# A nanobody against a bacterial antitoxin

A tyrosine on a short strand near the N terminus marks the site on this bacterial antitoxin. Two leucines and a valine lie nearby, while a short helix and a loop supply polar side chains.

Target sequence: MVTYGTNELIPSSEFAKKFGTYLTQIKDHSVDKLAILKNNRVEAVVISKDEYESMKEALKEVEAKQILTSIKKGLNDVKDNRTHSIDTLWDQLDD

Starting nanobody: QVQLQESGGGLVQAGDSLRLSCAASGRTSGIWLMGWFRQAPGKEREFVAASADYEIVQDSVKGRFTISRNNAKNTVYLQMNSLKPEDTAVYYCVASTIRLTLSQILNGEYMYWGQGTQVTVSS

Modelled complex:
């Protein structure tokens, strides 16, 4: 569960009223994030462009590592099958 | 009716940690929020932390204080680390059975209140 500081929670009407002020806080990293409250619920979280792009890049790195792990496993299986096929071909030649 | 029982207060030295507990009893099935306020000598009560659909901590103690909650036990905890003399206060457990606005939470409106537990941090 994410914990918000009191300076990170903004009612939606207040956010609209002082949009430029809050955008500056995000841009200058005075806050990590702003949680927008509507009907007493957190409905959206606003982060900087730089933070968003960093999170997307980190996700790409995780996904790439997962794909490489799967490829390595598949290549090992193919090597085992090719070895067995060579053995089979060799048996055919001896006859 | 909700009754709140705080425990864990005491006298500690600066830099120490302390964990406050508060157990709710009575009509606990409708509790939406549990949390903490504090009142230092000669000061007004101030919001410290709360746990509801989301968790809130006062900016001045963010990073040092952590709130957690065990709904099965109707108990809220305040872990207070790196304590400073300015943290000296009576700490009050609070609870609400209704959903509150942010302003109502920060002002302690429409809440049940415990008796308070003293936390004293010496230098």
């Amino acid at each position: 569960m994410v914990t918000y500081g009191t300076n990170e929670l903004i009612p939606s009407s207040e956010f609209a009223k002082k949009f430029g002020t809050y955008l500056t806080q995000i841009k200058d990293h005075s806050v990590d994030k702003l949680a927008i409250l509507k009907n007493n619920r957190v409905e959206a979280v606003v982060i900087s462009k730089d933070e968003y792009e960093s999170m997307k890049e980190a996700l790409k790195e995780v996904e790439a590592k997962q794909i490489l792990t799967s490829i390595k496993k598949g290549l090992n299986d193919v090597k085992d099958n090719r070895t067995h096929s060579i053995d089979t071909l060799w048996d055919q030649l001896d006859d | 009716q909700v009754q709140l029982q705080e425990s864990g207060g005491g006298l500690v030295q600066a830099g120490d940690s302390l964990r406050l507990s508060c157990a709710a009893s009575g009509r606990t099935s409708g509790i939406w929020l549990m949390g903490w306020f504090r009142q230092a000598p000669g000061k007004e009560r101030e919001f410290v932390a709360a746990s509801a659909d989301y968790e809130i901590v006062q900016d001045s103690v963010k990073g040092r204080f952590t709130i957690s909650r065990n709904n099965a036990k109707n108990t809220v905890y305040l872990q207070m680390n790196s304590l400073k003399p300015e943290d000296t206060a009576v700490y009050y457990c609070v609870a609400s059975t209704i959903r509150l606005t942010l302003s109502q939470i920060l002002n302690g409106e429409y809440m049940y209140w415990g008796q308070g537990t003293q936390v004293t941090v010496s230098s």

Numbering runs sequentially along each chain, without an antibody scheme. All structures and binding effects here are predicted by computation; none has been measured.

The nanobody's CDR2 pairs backbone to backbone with target Y4 and T6, and its Y54 rests against target Y4, L9, L37 and V42. CDR3 reaches target L9, L37, N40 and R41. Each mutant is compared with the working design, the best so far, and all mutations are in the binder.

## D53->F + D59->G

Binder D53 grazes target M1 and R41, while D59 hydrogen-bonds to T6 and N7. The mutant ranks worse and is dropped. No reliable binding mode emerges, so either the added bulk or glycine's flexibility could be responsible.

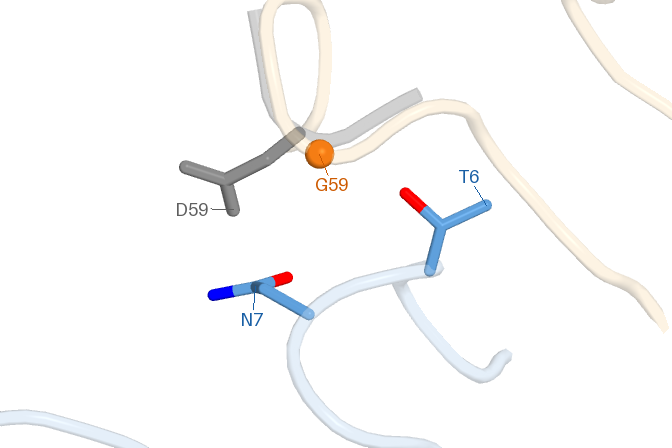
D59->G beside target T6 and N7, with the old side chain gray, the new one orange and target residues blue. Only one of the repeated predictions is pictured each time, with dashes for its possible hydrogen bonds; a bond that most other predictions lack is treated as absent in the text.

## D59->I

Here only D59, the polar partner of target T6 and N7, changes. Predicted affinity is essentially unchanged, and aspartate stays. Isoleucine lies against N7 without the hydrogen bonds, suggesting that they contribute little net benefit.

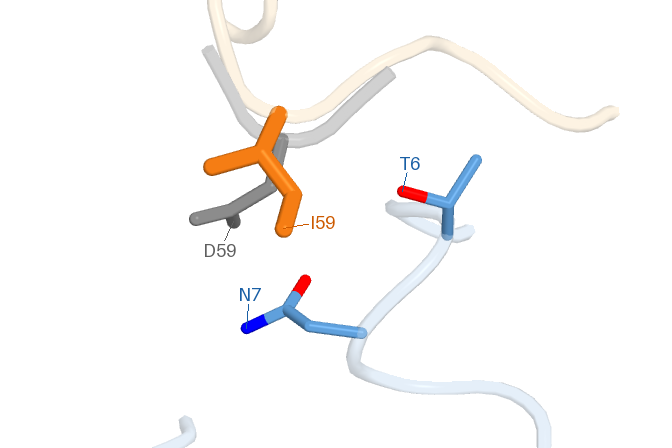
D59->I beside target T6 and N7.

## V57->I

Binder V57 touches target T3 and pairs through its backbone with Y4 and T6. The mutant is predicted to bind better and becomes the working design. Isoleucine keeps the same partners. It shares valine's strand-favoring beta branch, and its extra carbon may cover T3 more fully.

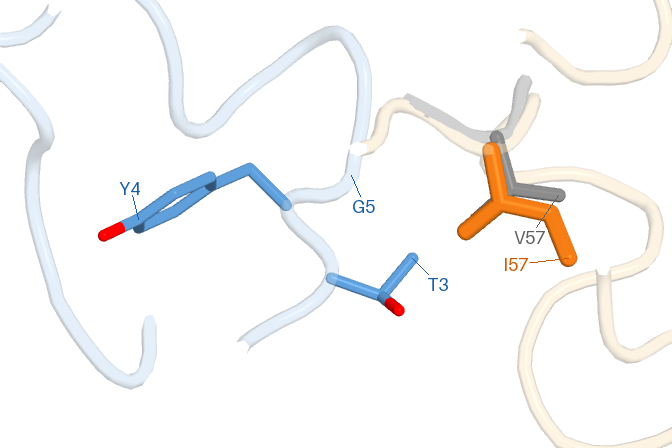
V57->I with target T3, Y4 and G5.

## A52->W + R99->Q

Binder A52 brushes target M1. R99 lies along N40 and R41 and hydrogen-bonds to the N40 backbone. This pair comes out behind in the prediction and is discarded. Tryptophan still only brushes M1, glutamine finds no lasting partner, and binder Y54 and I56 lose L37 and T6, respectively. Arginine's reach may outweigh its repulsion from R41, though tryptophan could also disturb CDR2.

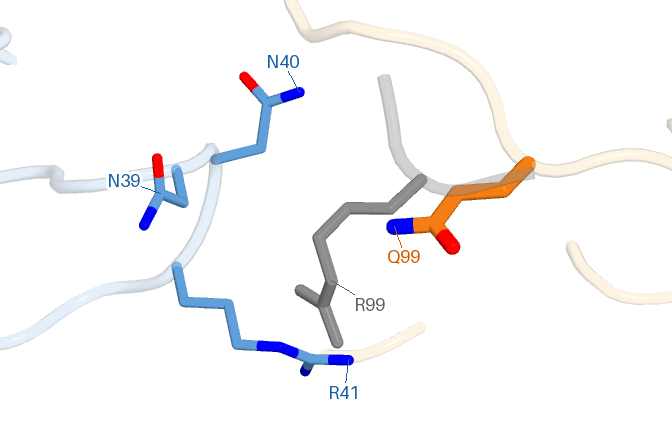
R99->Q near target N39, N40 and R41.

## Q58->T + R99->P

Binder Q58 hydrogen-bonds to target T6, and R99 holds N40 and R41. The result is a poorer predicted binder, so both are retained. The shorter replacements scarcely reach the target, binder T101 leaves N40, and D59 loses some hydrogen bonding. Weakening two separate parts of the interface probably explains the decline.

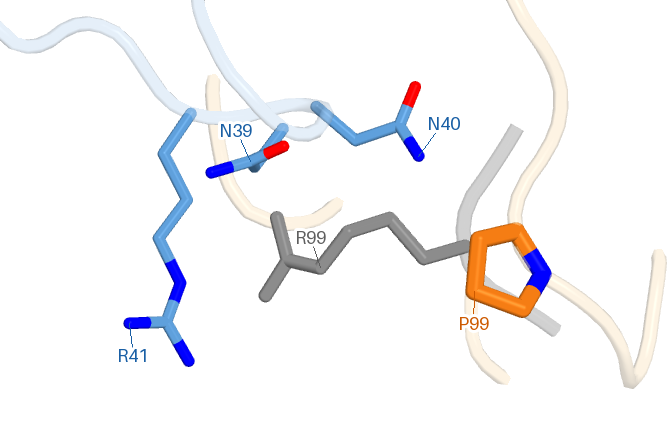
R99->P near target N39, N40 and R41.

## I56->L

Binder I56 sits against target T6 and L9. Predicted affinity decreases, and isoleucine remains. Leucine touches the same residues, but binder R99 loses R41 and its hydrogen bond to N40. Moving the side-chain branch may shift how the whole nanobody sits.

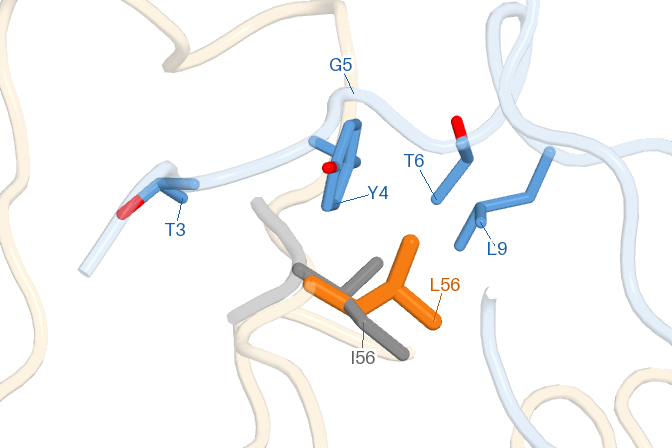
I56->L with target T3, Y4, G5, T6 and L9.

## I57->T

Binder I57 covers target T3 alongside its backbone bonds to Y4 and T6. The threonine mutant ranks worse and is set aside. Backbone pairing survives, but the T3 contact disappears. Beta branching alone appears insufficient without nonpolar bulk.

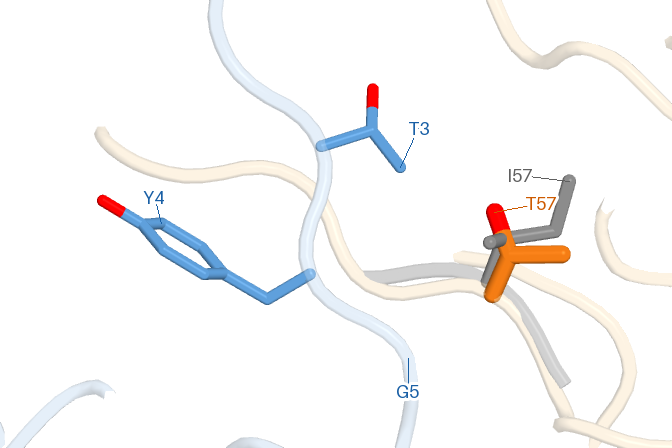
I57->T with target T3, Y4 and G5.

## E55->R + D59->N

Binder E55 touches target M1 and T3, hydrogen-bonds to T3 and pairs with the Y4 backbone. D59 hydrogen-bonds to T6 and N7. The mutant comes out ahead in the prediction, and both mutations enter the working design. Arginine trades the T3 bond for one to the M1 backbone and keeps the other contacts, while asparagine simply rests on N7. Arginine's long, hydrogen-donating side chain may suit the chain end, but neither mutation is tested alone.

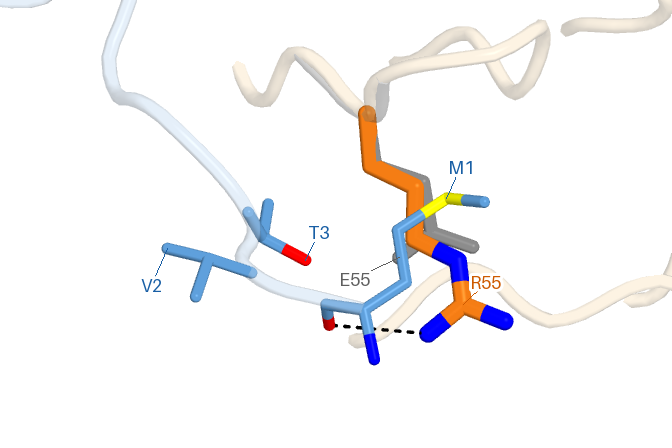
E55->R with target M1, V2 and T3.

## I56->E + I57->V

These binder isoleucines contact target T6 and L9 (I56) and T3 (I57). The mutant is predicted to bind far worse and is rejected. It has no dependable placement on the target. Valine was compatible with the starting complex, so a charge against nonpolar L9 is the likelier main cause.

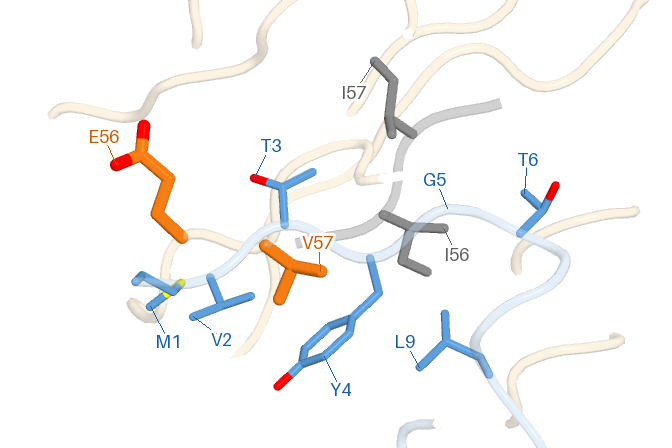
I56->E + I57->V, laid onto the earlier design's pose, with target M1 through T6 and L9.

## Y54->M + I57->H

Binder Y54 spans target Y4, L9, L37 and V42, while I57 covers T3. Predicted affinity decreases sharply, leaving the working design as it was. No convincing complex forms in the model. Flexible methionine may be a poor substitute for a broad ring, although histidine could share the blame.

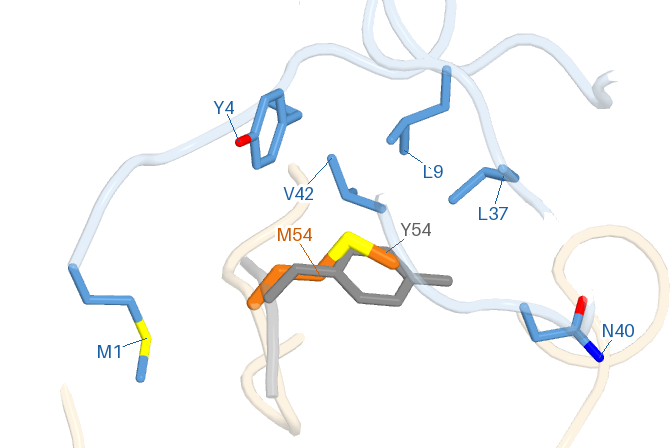
Y54->M with target M1, Y4, L9, L37, N40 and V42.

## N59->D + L100->I

Binder N59 rests on target N7, and L100 only skims N40. The mutant ranks about level and is not adopted. Aspartate restores the hydrogen bonds to T6 and N7, while isoleucine remains marginal. Those bonds again seem to add little, perhaps because water satisfies the same groups equally well.

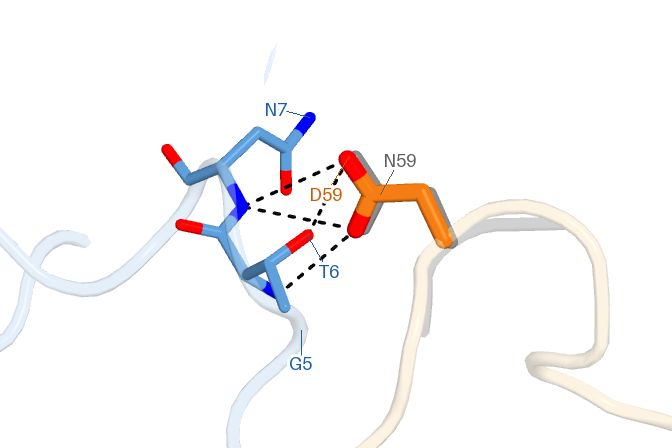
N59->D beside target G5, T6 and N7.

## D53->L + L102->I

Binder D53 lightly touches target M1 and R41, and L102 lies against L9 and L37. This is a much poorer predicted binder and goes no further. Leucine at 53 only grazes M1, isoleucine at 102 loses L9, and binder Y54 separates from L9, L37 and V42. A new backbone bond between binder R55 and target V2 apparently cannot offset the disrupted nonpolar cluster. Either mutation could cause the disruption.

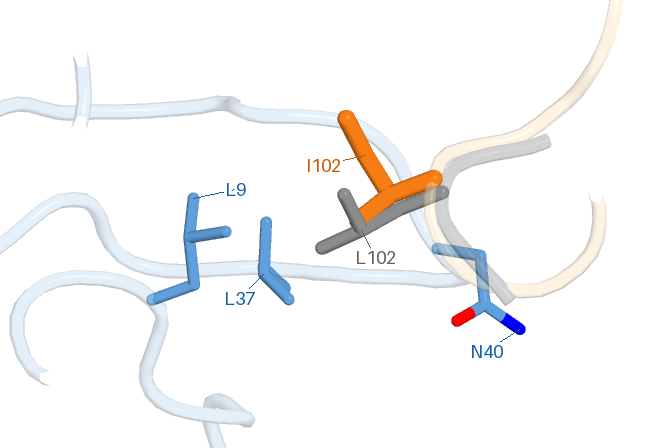
L102->I with target L9, L37 and N40, the old binder laid onto the new pose.

## I56->K

This mutation replaces binder I56, against target T6 and L9, on its own. The mutant ranks far worse and is abandoned, with no trustworthy pose. Together with the glutamate mutant, it suggests that this nonpolar spot tolerates neither charge.

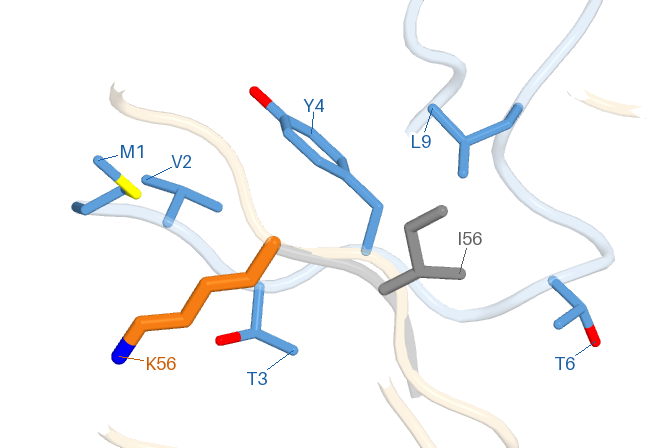
I56->K, laid onto the earlier design's pose, with target M1 through Y4, T6 and L9.

## N59->L + L106->Y

Binder N59 contacts target N7, while L106 just reaches T6. The pair falls far behind in the prediction and is not kept. The model settles on no clear arrangement, so contacts cannot explain the loss. The earlier tolerance of isoleucine at 59 argues against hydrophobicity there as the sole cause.

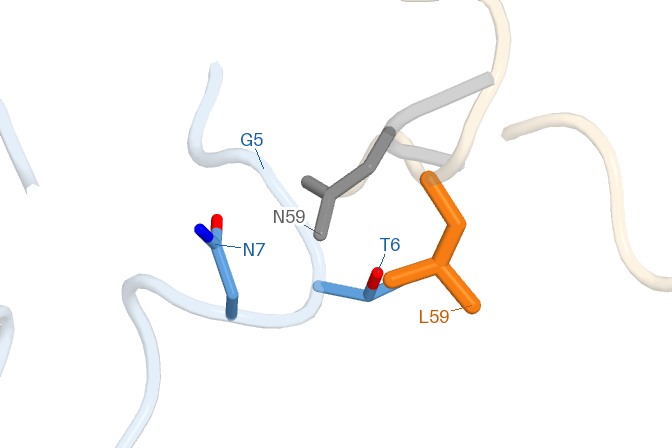
N59->L, laid onto the earlier design's pose, beside target G5, T6 and N7.

## I57->H

Binder I57, over target T3, now changes to histidine alone. The mutant is predicted to bind worse, so isoleucine stays. Histidine keeps the backbone pairing and touches T3, Y4 and G5, and binder L106 gains T6. However, binder R55 loses its hydrogen bond to M1, and K62 its salt bridge to E8. The ring may displace the nanobody. Since a pose survives, methionine probably contributed to the larger loss with Y54->M + I57->H.

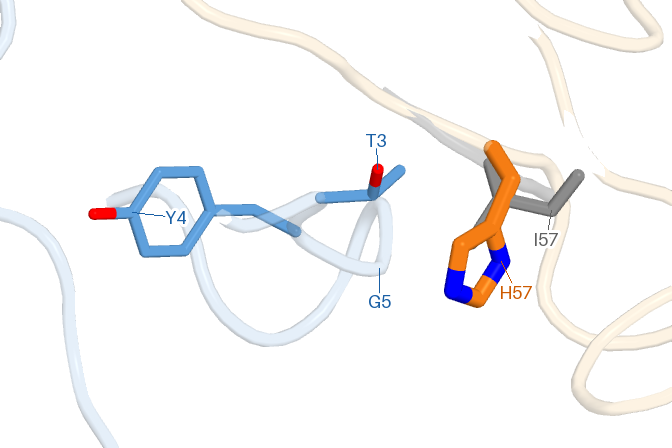
I57->H with target T3, Y4 and G5.

## Y54->H

Binder Y54 bridges target Y4, L9, L37 and V42. The histidine mutant ranks much worse and is discarded. No credible pose remains. A smaller, more polar ring presumably cannot cover this patch, which seems to need both breadth and hydrophobic surface.

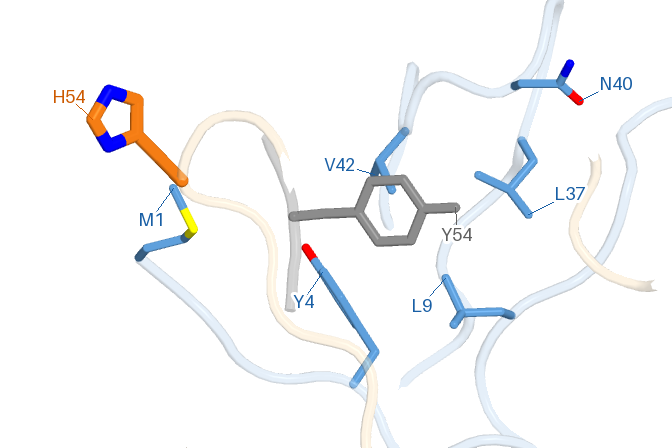
Y54->H, laid onto the earlier design's pose, with target M1, Y4, L9, L37, N40 and V42.

## T97->I + L106->W

Binder T97 has no persistent target contact, and L106 skims T6. Predicted affinity increases, and both mutations join the working design. Tryptophan settles against target T6 and L9, and binder L102 gains P11. The large indole plausibly extends the nonpolar interface. Isoleucine at 97 stays clear of the target but may support CDR3, so the credit cannot be divided.

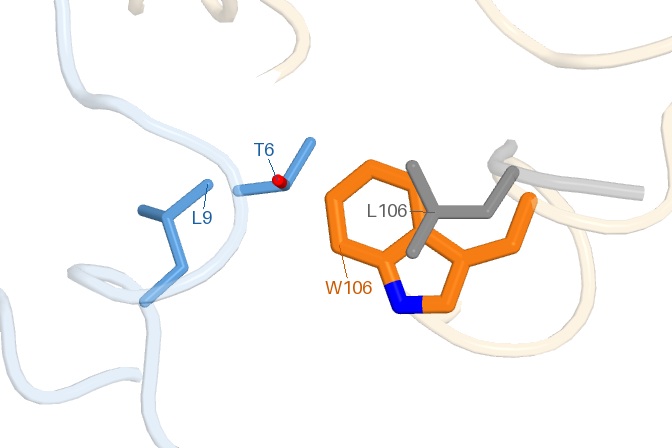
L106->W with target T6 and L9.

## What the target wants from a binder

The best design carries E55->R + V57->I + D59->N + T97->I + L106->W. It ranks far better than the start, with moderate confidence in its predicted interface.

Final sequence: QVQLQESGGGLVQAGDSLRLSCAASGRTSGIWLMGWFRQAPGKEREFVAASADYRIIQNSVKGRFTISRNNAKNTVYLQMNSLKPEDTAVYYCVASIIRLTLSQIWNGEYMYWGQGTQVTVSS

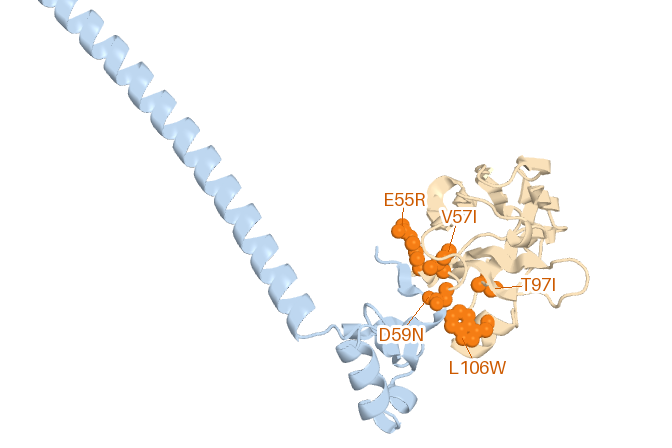
The final complex, with the target pale blue, the binder pale orange and side chains that differ from the start as orange spheres.

The predictions favor CDR2 backbone pairing with target Y4 and T6, supported by closely fitted nonpolar side chains. The strongest evidence is for tyrosine at binder 54, across target Y4, L9, L37 and V42, and isoleucine at 56 and 57, against T6, L9 and T3. Paired mutants also support L102 and W106 around target L9, and long polar side chains in binder R55, Q58 and R99, reaching M1, T6 and N40. Position 59 accepts several residues, with little apparent reward for its hydrogen bonds.

The predictions argue against charge or even altered branching at 56, a smaller or polar residue at 57, and giving up the tyrosine at 54. Added contacts are not favored when they come at the cost of existing ones, especially in the cluster around target L9.